Side-chain swaps in an antibody Fv designed against sigma-70 region 2

The binder covered a largely helical surface of sigma-70 region 2 from Actinomycetes, where a leucine-rich patch lay beside exposed arginines, a tryptophan and a short polar loop. All structures and effects on binding described here were a model's predictions, and none was measured.

Target sequence: MADNEYTEYVTAALPWLRRTAYLLCGDVHSTDDVVQVAITRLYTNWRRAKAADNIDAYVRTILVRTFLNERRRP

Starting Fv: VH: QVQLVQSGAEVKKPGSSVKVSCKSSGGSFDFNFTSWVRQAPGQGLDWMGGILPKLGRTAYAQKFQGRVTISADIFSNTAYMELNSLTSEDTAVYFCARDTDETGIEAFEVWGQGTTVTVSS VL: QSALTQPPAVSGTPGQRVTISCSGSDSYLRGERVNWYQQFPGTAPKLLIYSNNRRPSVVPDRFSGSKSGTSASLAISGLQSEDEAEYYCAAFDDSINSLVFGGGTQLTVL

Predicted starting complex, target first:
Amino acid sequence: MADNEYTEYVTAALPWLRRTAYLLCGDVHSTDDVVQVAITRLYTNWRRAKAADNIDAYVRTILVRTFLNERRRP
Amino acid sequence: QVQLVQSGAEVKKPGSSVKVSCKSSGGSFDFNFTSWVRQAPGQGLDWMGGILPKLGRTAYAQKFQGRVTISADIFSNTAYMELNSLTSEDTAVYFCARDTDETGIEAFEVWGQGTTVTVSS
Amino acid sequence: QSALTQPPAVSGTPGQRVTISCSGSDSYLRGERVNWYQQFPGTAPKLLIYSNNRRPSVVPDRFSGSKSGTSASLAISGLQSEDEAEYYCAAFDDSINSLVFGGGTQLTVL
């Protein structure tokens, strides 16, 4: 099922995602927030993400964009 | 195409420090992690640490914590590694390596040519 | 000693398939991605495999990677004399907050 595939991916990727987010954010609270938003965006785009040539690169792009969007406030 | 060009070989005395540069050309530098890896003669690869250049965020291997400083200048697309309190055990080739937008963090897709640092009394 | 264990040497003959193993202690590799690098004498390492089994476009498809539990493997099919080199695995180790390289494997093509 799609939810199982998503959960398996996120579980395996979470250490990597948190390290990357910490390098972007510099503190634990911002890291947790950015990771949470990024994995939520991955869920809503899961069909597109798993069809990507490189899902890890796709997810990294989501993570970086999530960080940048948090910094850009209207 | 991404290329990394490092500064030239160095000969140092014990107790001194060395600063090696790594200039990146082509591709995005700002948000791609740049690492330093060393290789002593006849030995394997030893990760020292790295930096996310735009933000100045660093990570250091425990073995080098307190002796190594890694920095970056986004205007010149150059990363730097400075190692202090040198001993003969620091004699090695020092490589920079970086990620690209196509690989994840810590993939080290592109490598510099290496900088030989010799520490002798 | 590296936390990633590789055999110090492997050999094969042209046209054969060889594998190089990379093992972590305990459950080290379960949650981590493994990369593989090729290094010729006097040169910088070159990325062969990242994220366990992904190959950069410039790397021939006879190089492949896999990971299962605490162990990863690099396979080289259609072995060629130009494949004679040192091969390293690498993975991040959360317990020491550091990227770790295996000790290296010298591949000899007979």

Heavy- and light-chain residues carry the prefixes H: and L:, target residues have none, and numbering is sequential along each chain. Each round made a swap in the parent, the best design up to that point, and was judged against it.

Round 1. In the H:R57->I variant, predicted recognition of the target was far poorer. This CDR-H2 arginine had rested against L23 and G26 and hydrogen-bonded to the backbone of L24 and C25, where a helix ends. Isoleucine has no side-chain donor for such bonds, and the model could not place the variant reliably.

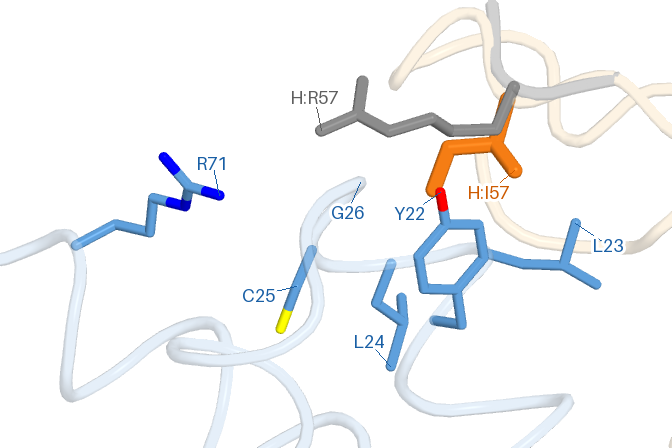
H:R57->I laid onto the parent's pose near L23, L24, C25 and G26, with the old side chain gray, the new one orange and the target's residues blue. Dashes in these pictures mark polar contacts in a single prediction; some don't hold up in repeat predictions, and the text doesn't count them.

Round 2. Versus the parent, L:F92->D was predicted to bind far worse. The phenylalanine, in CDR-L3, had lain against R19. Although aspartate complements arginine in charge, no dependable binding mode emerged, suggesting that the broad face of the ring mattered more than another acid.

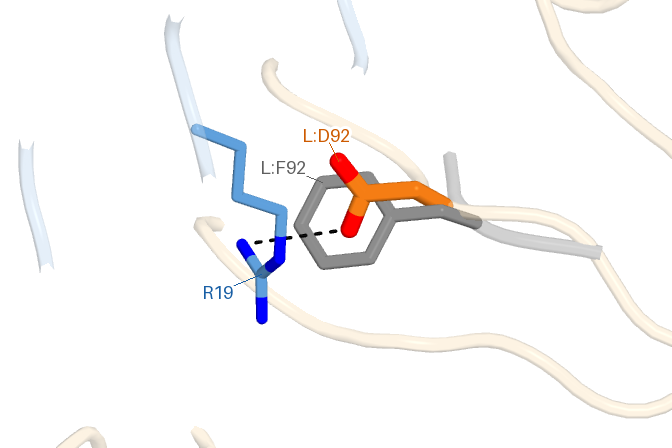
L:F92->D beside target R19.

Round 3. Taken alone, the H:E106->I variant was expected to bind less tightly than the parent. The CDR-H3 glutamate had formed a salt bridge with R19, which a hydrocarbon side chain cannot make. That loss was a plausible cause, although the variant's placement was too uncertain to show new contacts.

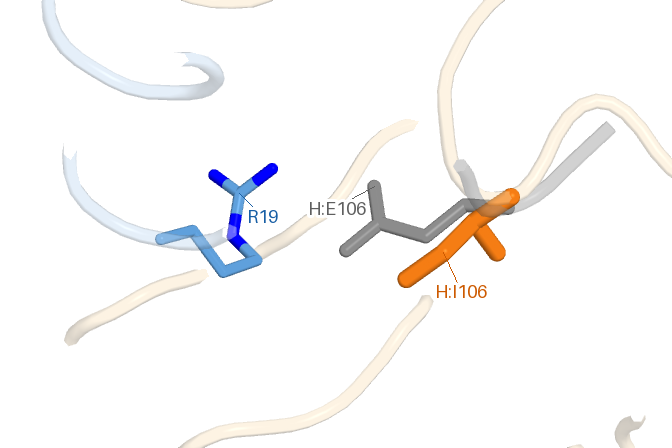
H:E106->I beside target R19.

Round 4. With H:R57->D, modelled recognition was far poorer, and the complex had no trustworthy geometry. The arginine had sat near the like-charged R71, so an acid might have seemed suitable. Aspartate, however, is short and cannot donate hydrogen bonds to the backbone carbonyls of L24 and C25.

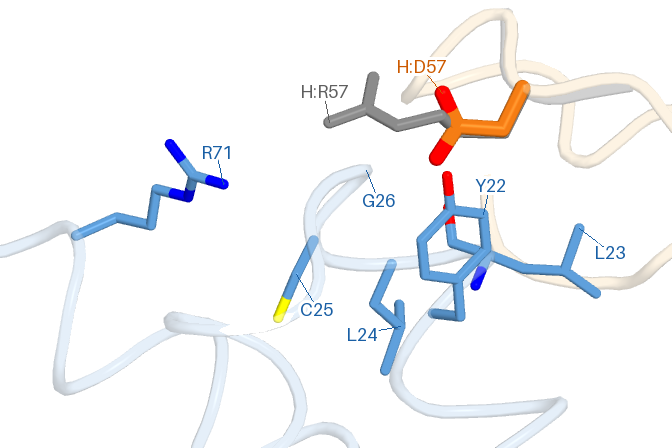
H:R57->D laid onto the parent's pose, with L24, C25, G26 and R71.

Round 5. Against the parent, H:D99->E was predicted to bind far better, and it became the new parent. The CDR-H3 aspartate had made no steady target contact, and the longer glutamate only grazed R60. Nearby, the H:G104 backbone gained a hydrogen bond to R60 and H:I105 met D56, while L:Y50 lost its bond to N54. The gain may therefore have come from a resettling of the loop.

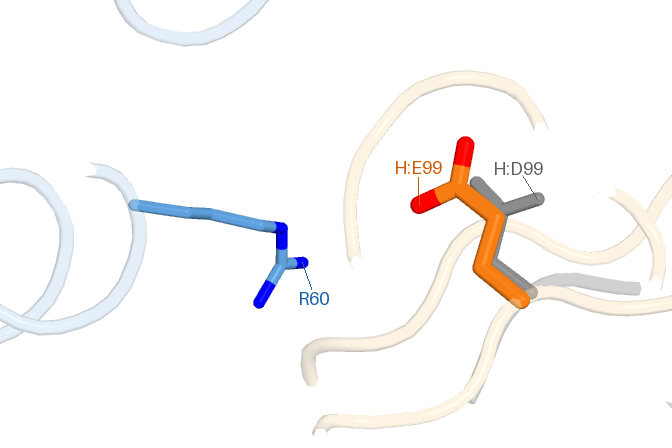
H:D99->E with target R60.

Round 6. The H:E102->K variant seemed, by prediction, to bind about as tightly as the parent. Both residues hydrogen-bonded to N54 through their backbone, which probably explained why this CDR-H3 position tolerated a reversal of charge. The glutamate was kept.

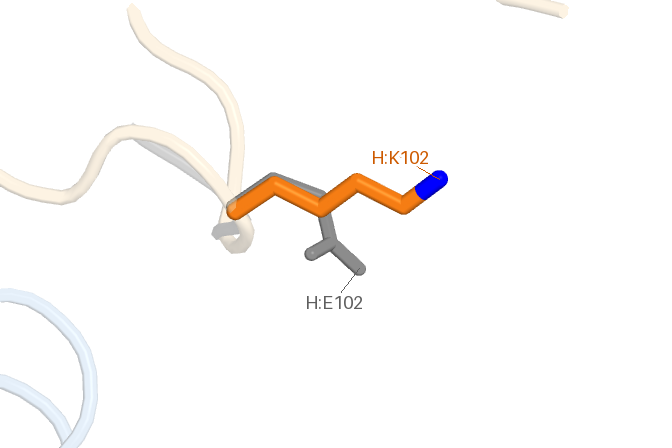
H:E102->K, with no target residue close enough to be drawn.

Round 7. In the H:R57->W variant, computed recognition was far poorer. The parent's arginine bonded to the backbone of L23, L24 and C25. Tryptophan's single donor, fixed in a bulky ring, presumably could not reproduce that arrangement, and the model found no convincing way to dock the variant.

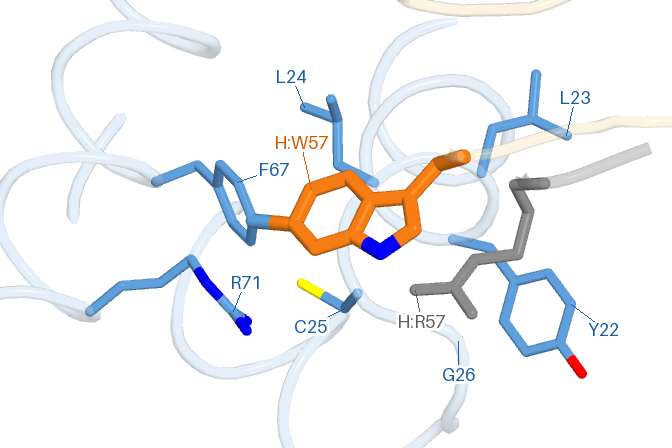
H:R57->W near target L23, L24, C25, G26 and F67.

Round 8. Versus the parent, L:G31->Y bound better in the prediction and was carried forward. The CDR-L1 glycine had merely brushed A12 and P15, whereas tyrosine packed against both and against T11. These small side chains leave a shallow, largely nonpolar stretch of helix exposed, which the ring probably helped to bury.

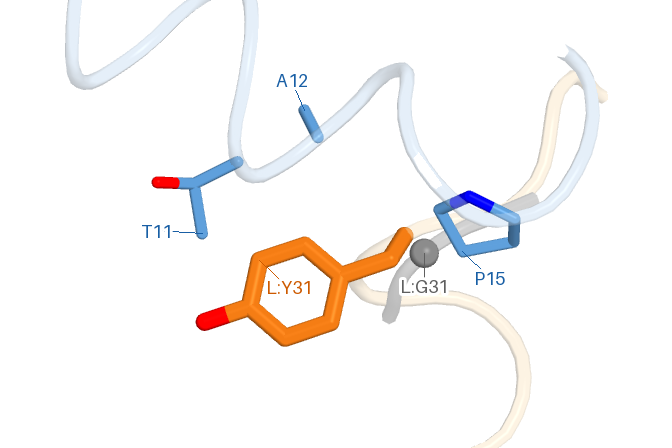
L:G31->Y with target T11, A12 and P15.

Round 9. On its own, H:D101->E was expected to leave binding about level with the parent's, and it was not retained. The CDR-H3 aspartate had lightly touched A57 and R60, and glutamate skimmed only A57. The swap preserved the charge and altered only marginal contacts.

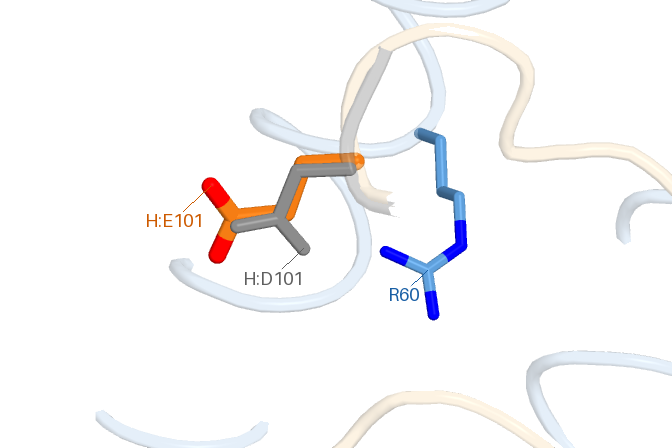
H:D101->E near target R60.

Round 10. In the L:F92->Y variant, predicted recognition was intact. Tyrosine lay against R19 as phenylalanine had, with no evident benefit from its hydroxyl, so phenylalanine stayed. Together with the aspartate result, this suggested that the position needed an aromatic face against the arginine.

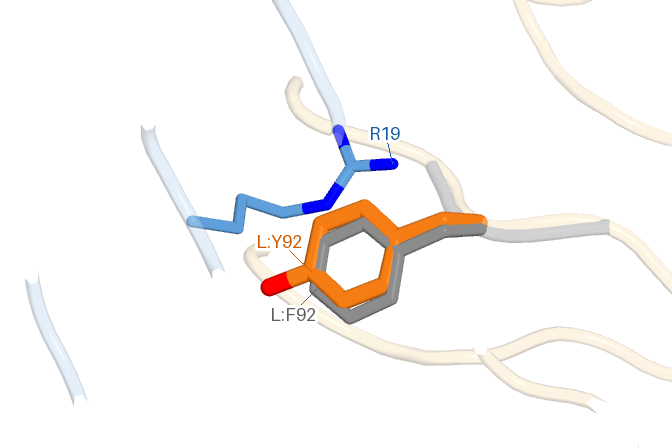
L:F92->Y beside target R19.

Round 11. Relative to the parent, H:R57->V was modelled as binding far worse. Valine still touched L23 and G26 but made none of the arginine's backbone hydrogen bonds. Elsewhere, H:E99 gained a salt bridge with R60 and L:Y31 slipped off P15. Nonpolar contact at the helix end was apparently insufficient.

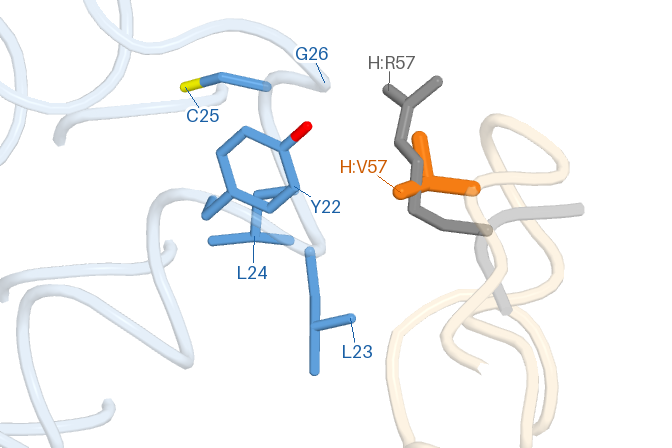
H:R57->V with target L23, L24, C25 and G26.

Round 12. Taken alone, the H:E106->W variant was predicted to hold the target less tightly than the parent. The salt bridge with R19 gave way to a glancing contact. H:I105 also lost W16 and H:R57 came near the like-charged R71, while H:E99 gained a salt bridge with R60 and H:E102 a further hydrogen bond to N54. As with isoleucine, the missing negative charge was the likeliest cause.

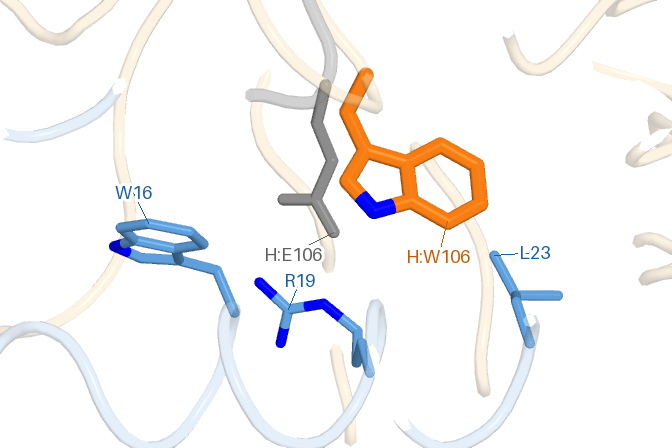
H:E106->W with target W16, R19 and L23.

Round 13. With L:R33->Y, computed recognition was poorer. The CDR-L1 arginine had packed on W16 while bonding to the A12 backbone and forming a salt bridge with D56. Tyrosine kept the W16 contact and both touched and hydrogen-bonded to D56, but lacked the charge and the bond to A12. L:Y31 also lost its packing on A12 and P15, so the swap may have unsettled its neighbour as well.

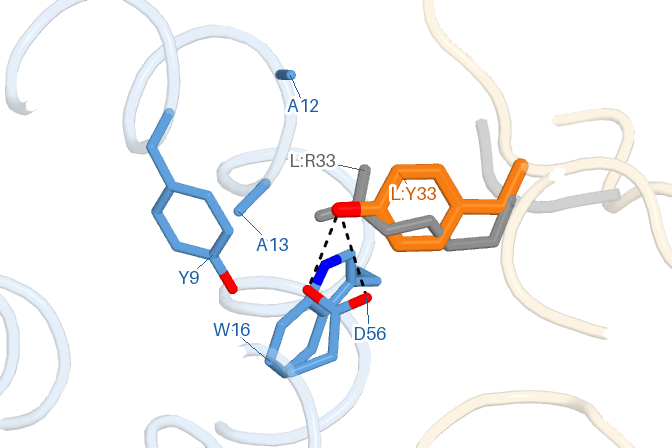
L:R33->Y with target A12, A13, W16 and D56.

Round 14. Versus the parent, H:R57->E was expected to bind far worse, and its position on the target was unresolved. Glutamate reaches farther than aspartate but likewise offers acceptors, where the backbone of L23, L24 and C25 appeared to require donors.

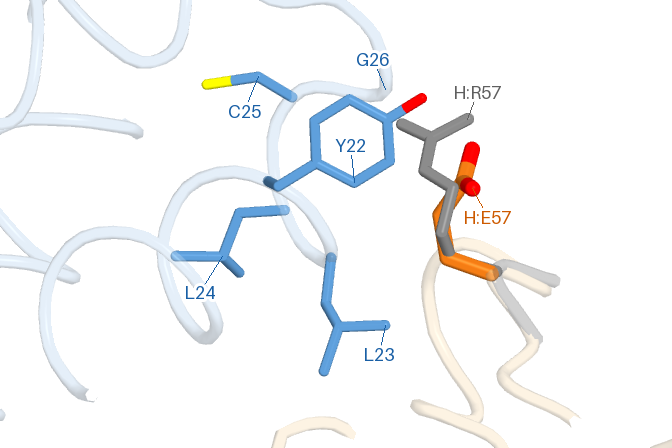
H:R57->E near target L23, L24, C25 and G26.

Round 15. The H:R57->F variant was predicted to bind much less tightly than the parent. The ring packed along L23, L24, C25 and G26, but the backbone hydrogen bonds were gone, and L:Y31 lost contact with P15. Even broad packing did not seem to substitute for the arginine's polar grip.

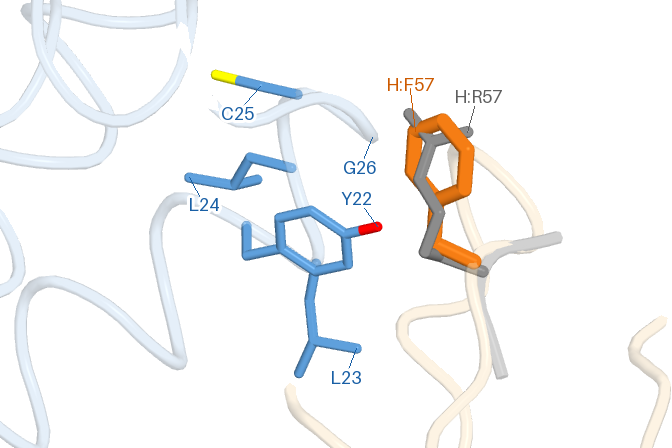
H:R57->F with target L23, L24, C25 and G26.

Round 16. In the H:I105->P variant, modelled recognition was better, and this design became the parent. Proline kept the isoleucine's packing on W16 and R60 and also lay against D56. In addition, R60 gained a hydrogen bond from H:N32 and a salt bridge with H:E99, and the H:T103 backbone bonded to N54. By restricting the backbone, proline may have held CDR-H3 in a shape that suited these contacts.

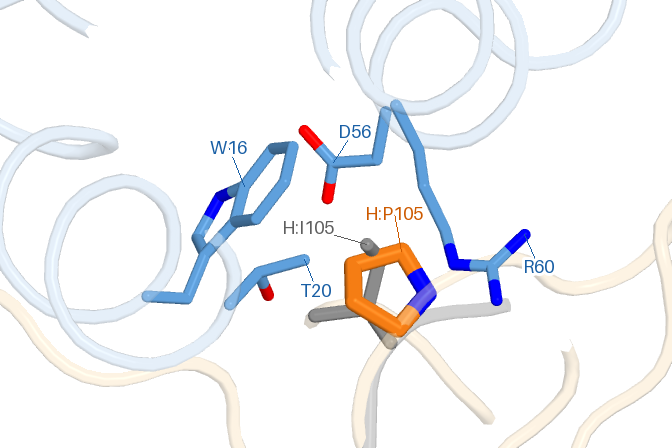
H:I105->P with target W16, T20, D56 and R60.

Round 17. Against the parent, H:G104->A bound worse in the prediction. The CDR-H3 glycine had sat lightly against N54, A57 and R60, whereas alanine packed on D56. L:Y50 regained its bond to N54, and L:Y31 lost P15. These contacts did not clearly explain the decline, though the loop may have needed glycine's small size or backbone freedom.

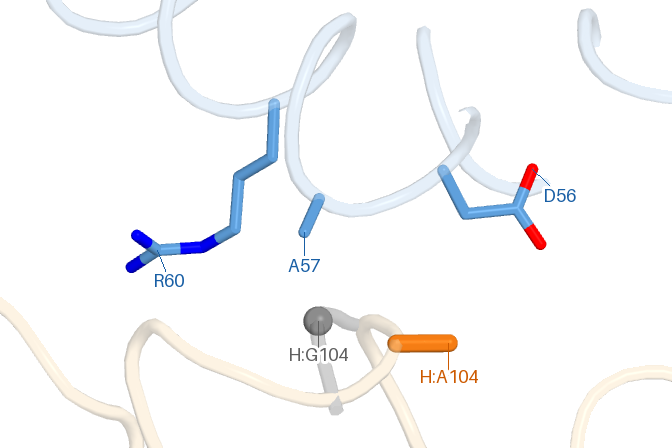
H:G104->A with target D56, A57 and R60.

The best design overall carried H:D99->E, L:G31->Y and H:I105->P. It was predicted to bind far better than the starting Fv, and its interface was modelled with confidence.

Final Fv: VH: QVQLVQSGAEVKKPGSSVKVSCKSSGGSFDFNFTSWVRQAPGQGLDWMGGILPKLGRTAYAQKFQGRVTISADIFSNTAYMELNSLTSEDTAVYFCARETDETGPEAFEVWGQGTTVTVSS VL: QSALTQPPAVSGTPGQRVTISCSGSDSYLRYERVNWYQQFPGTAPKLLIYSNNRRPSVVPDRFSGSKSGTSASLAISGLQSEDEAEYYCAAFDDSINSLVFGGGTQLTVL

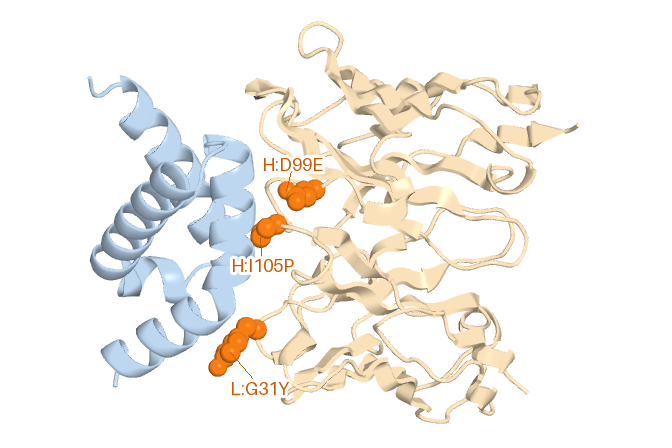
The whole final complex, with the target pale blue, the binder pale orange and the side chains that differ from the start as orange spheres.

The predictions favored, above all, arginine at H:57, donating hydrogen bonds to the target backbone around L23 and L24. Every aliphatic, aromatic or acidic replacement tried was far worse. Beside it, H:F31, H:F33, H:L52 and H:L55 covered the nonpolar patch of L23, L24, V64 and F67, although these positions were never varied.

The target's arginines were best served by a mixture of charge and packing. At R19 the predictions favored an acid at H:106, alongside the untested L:E32 and L:D94, and an aromatic ring at L:92. R60 formed salt bridges with H:E99 and H:D101, and glutamate was preferred to aspartate only at H:99. Around W16 and D56, the preference was for arginine at L:33, proline at H:105 and glycine at H:104, while the shallow surface of T11, A12 and P15 suited tyrosine at L:31. H:102, which bonded to N54 through its backbone, accepted either charge. The swaps to avoid, on these predictions, were those that traded a salt bridge or a bond to the target backbone for nonpolar bulk, replaced the ring against R19 with an acid, or put a side chain on H:G104.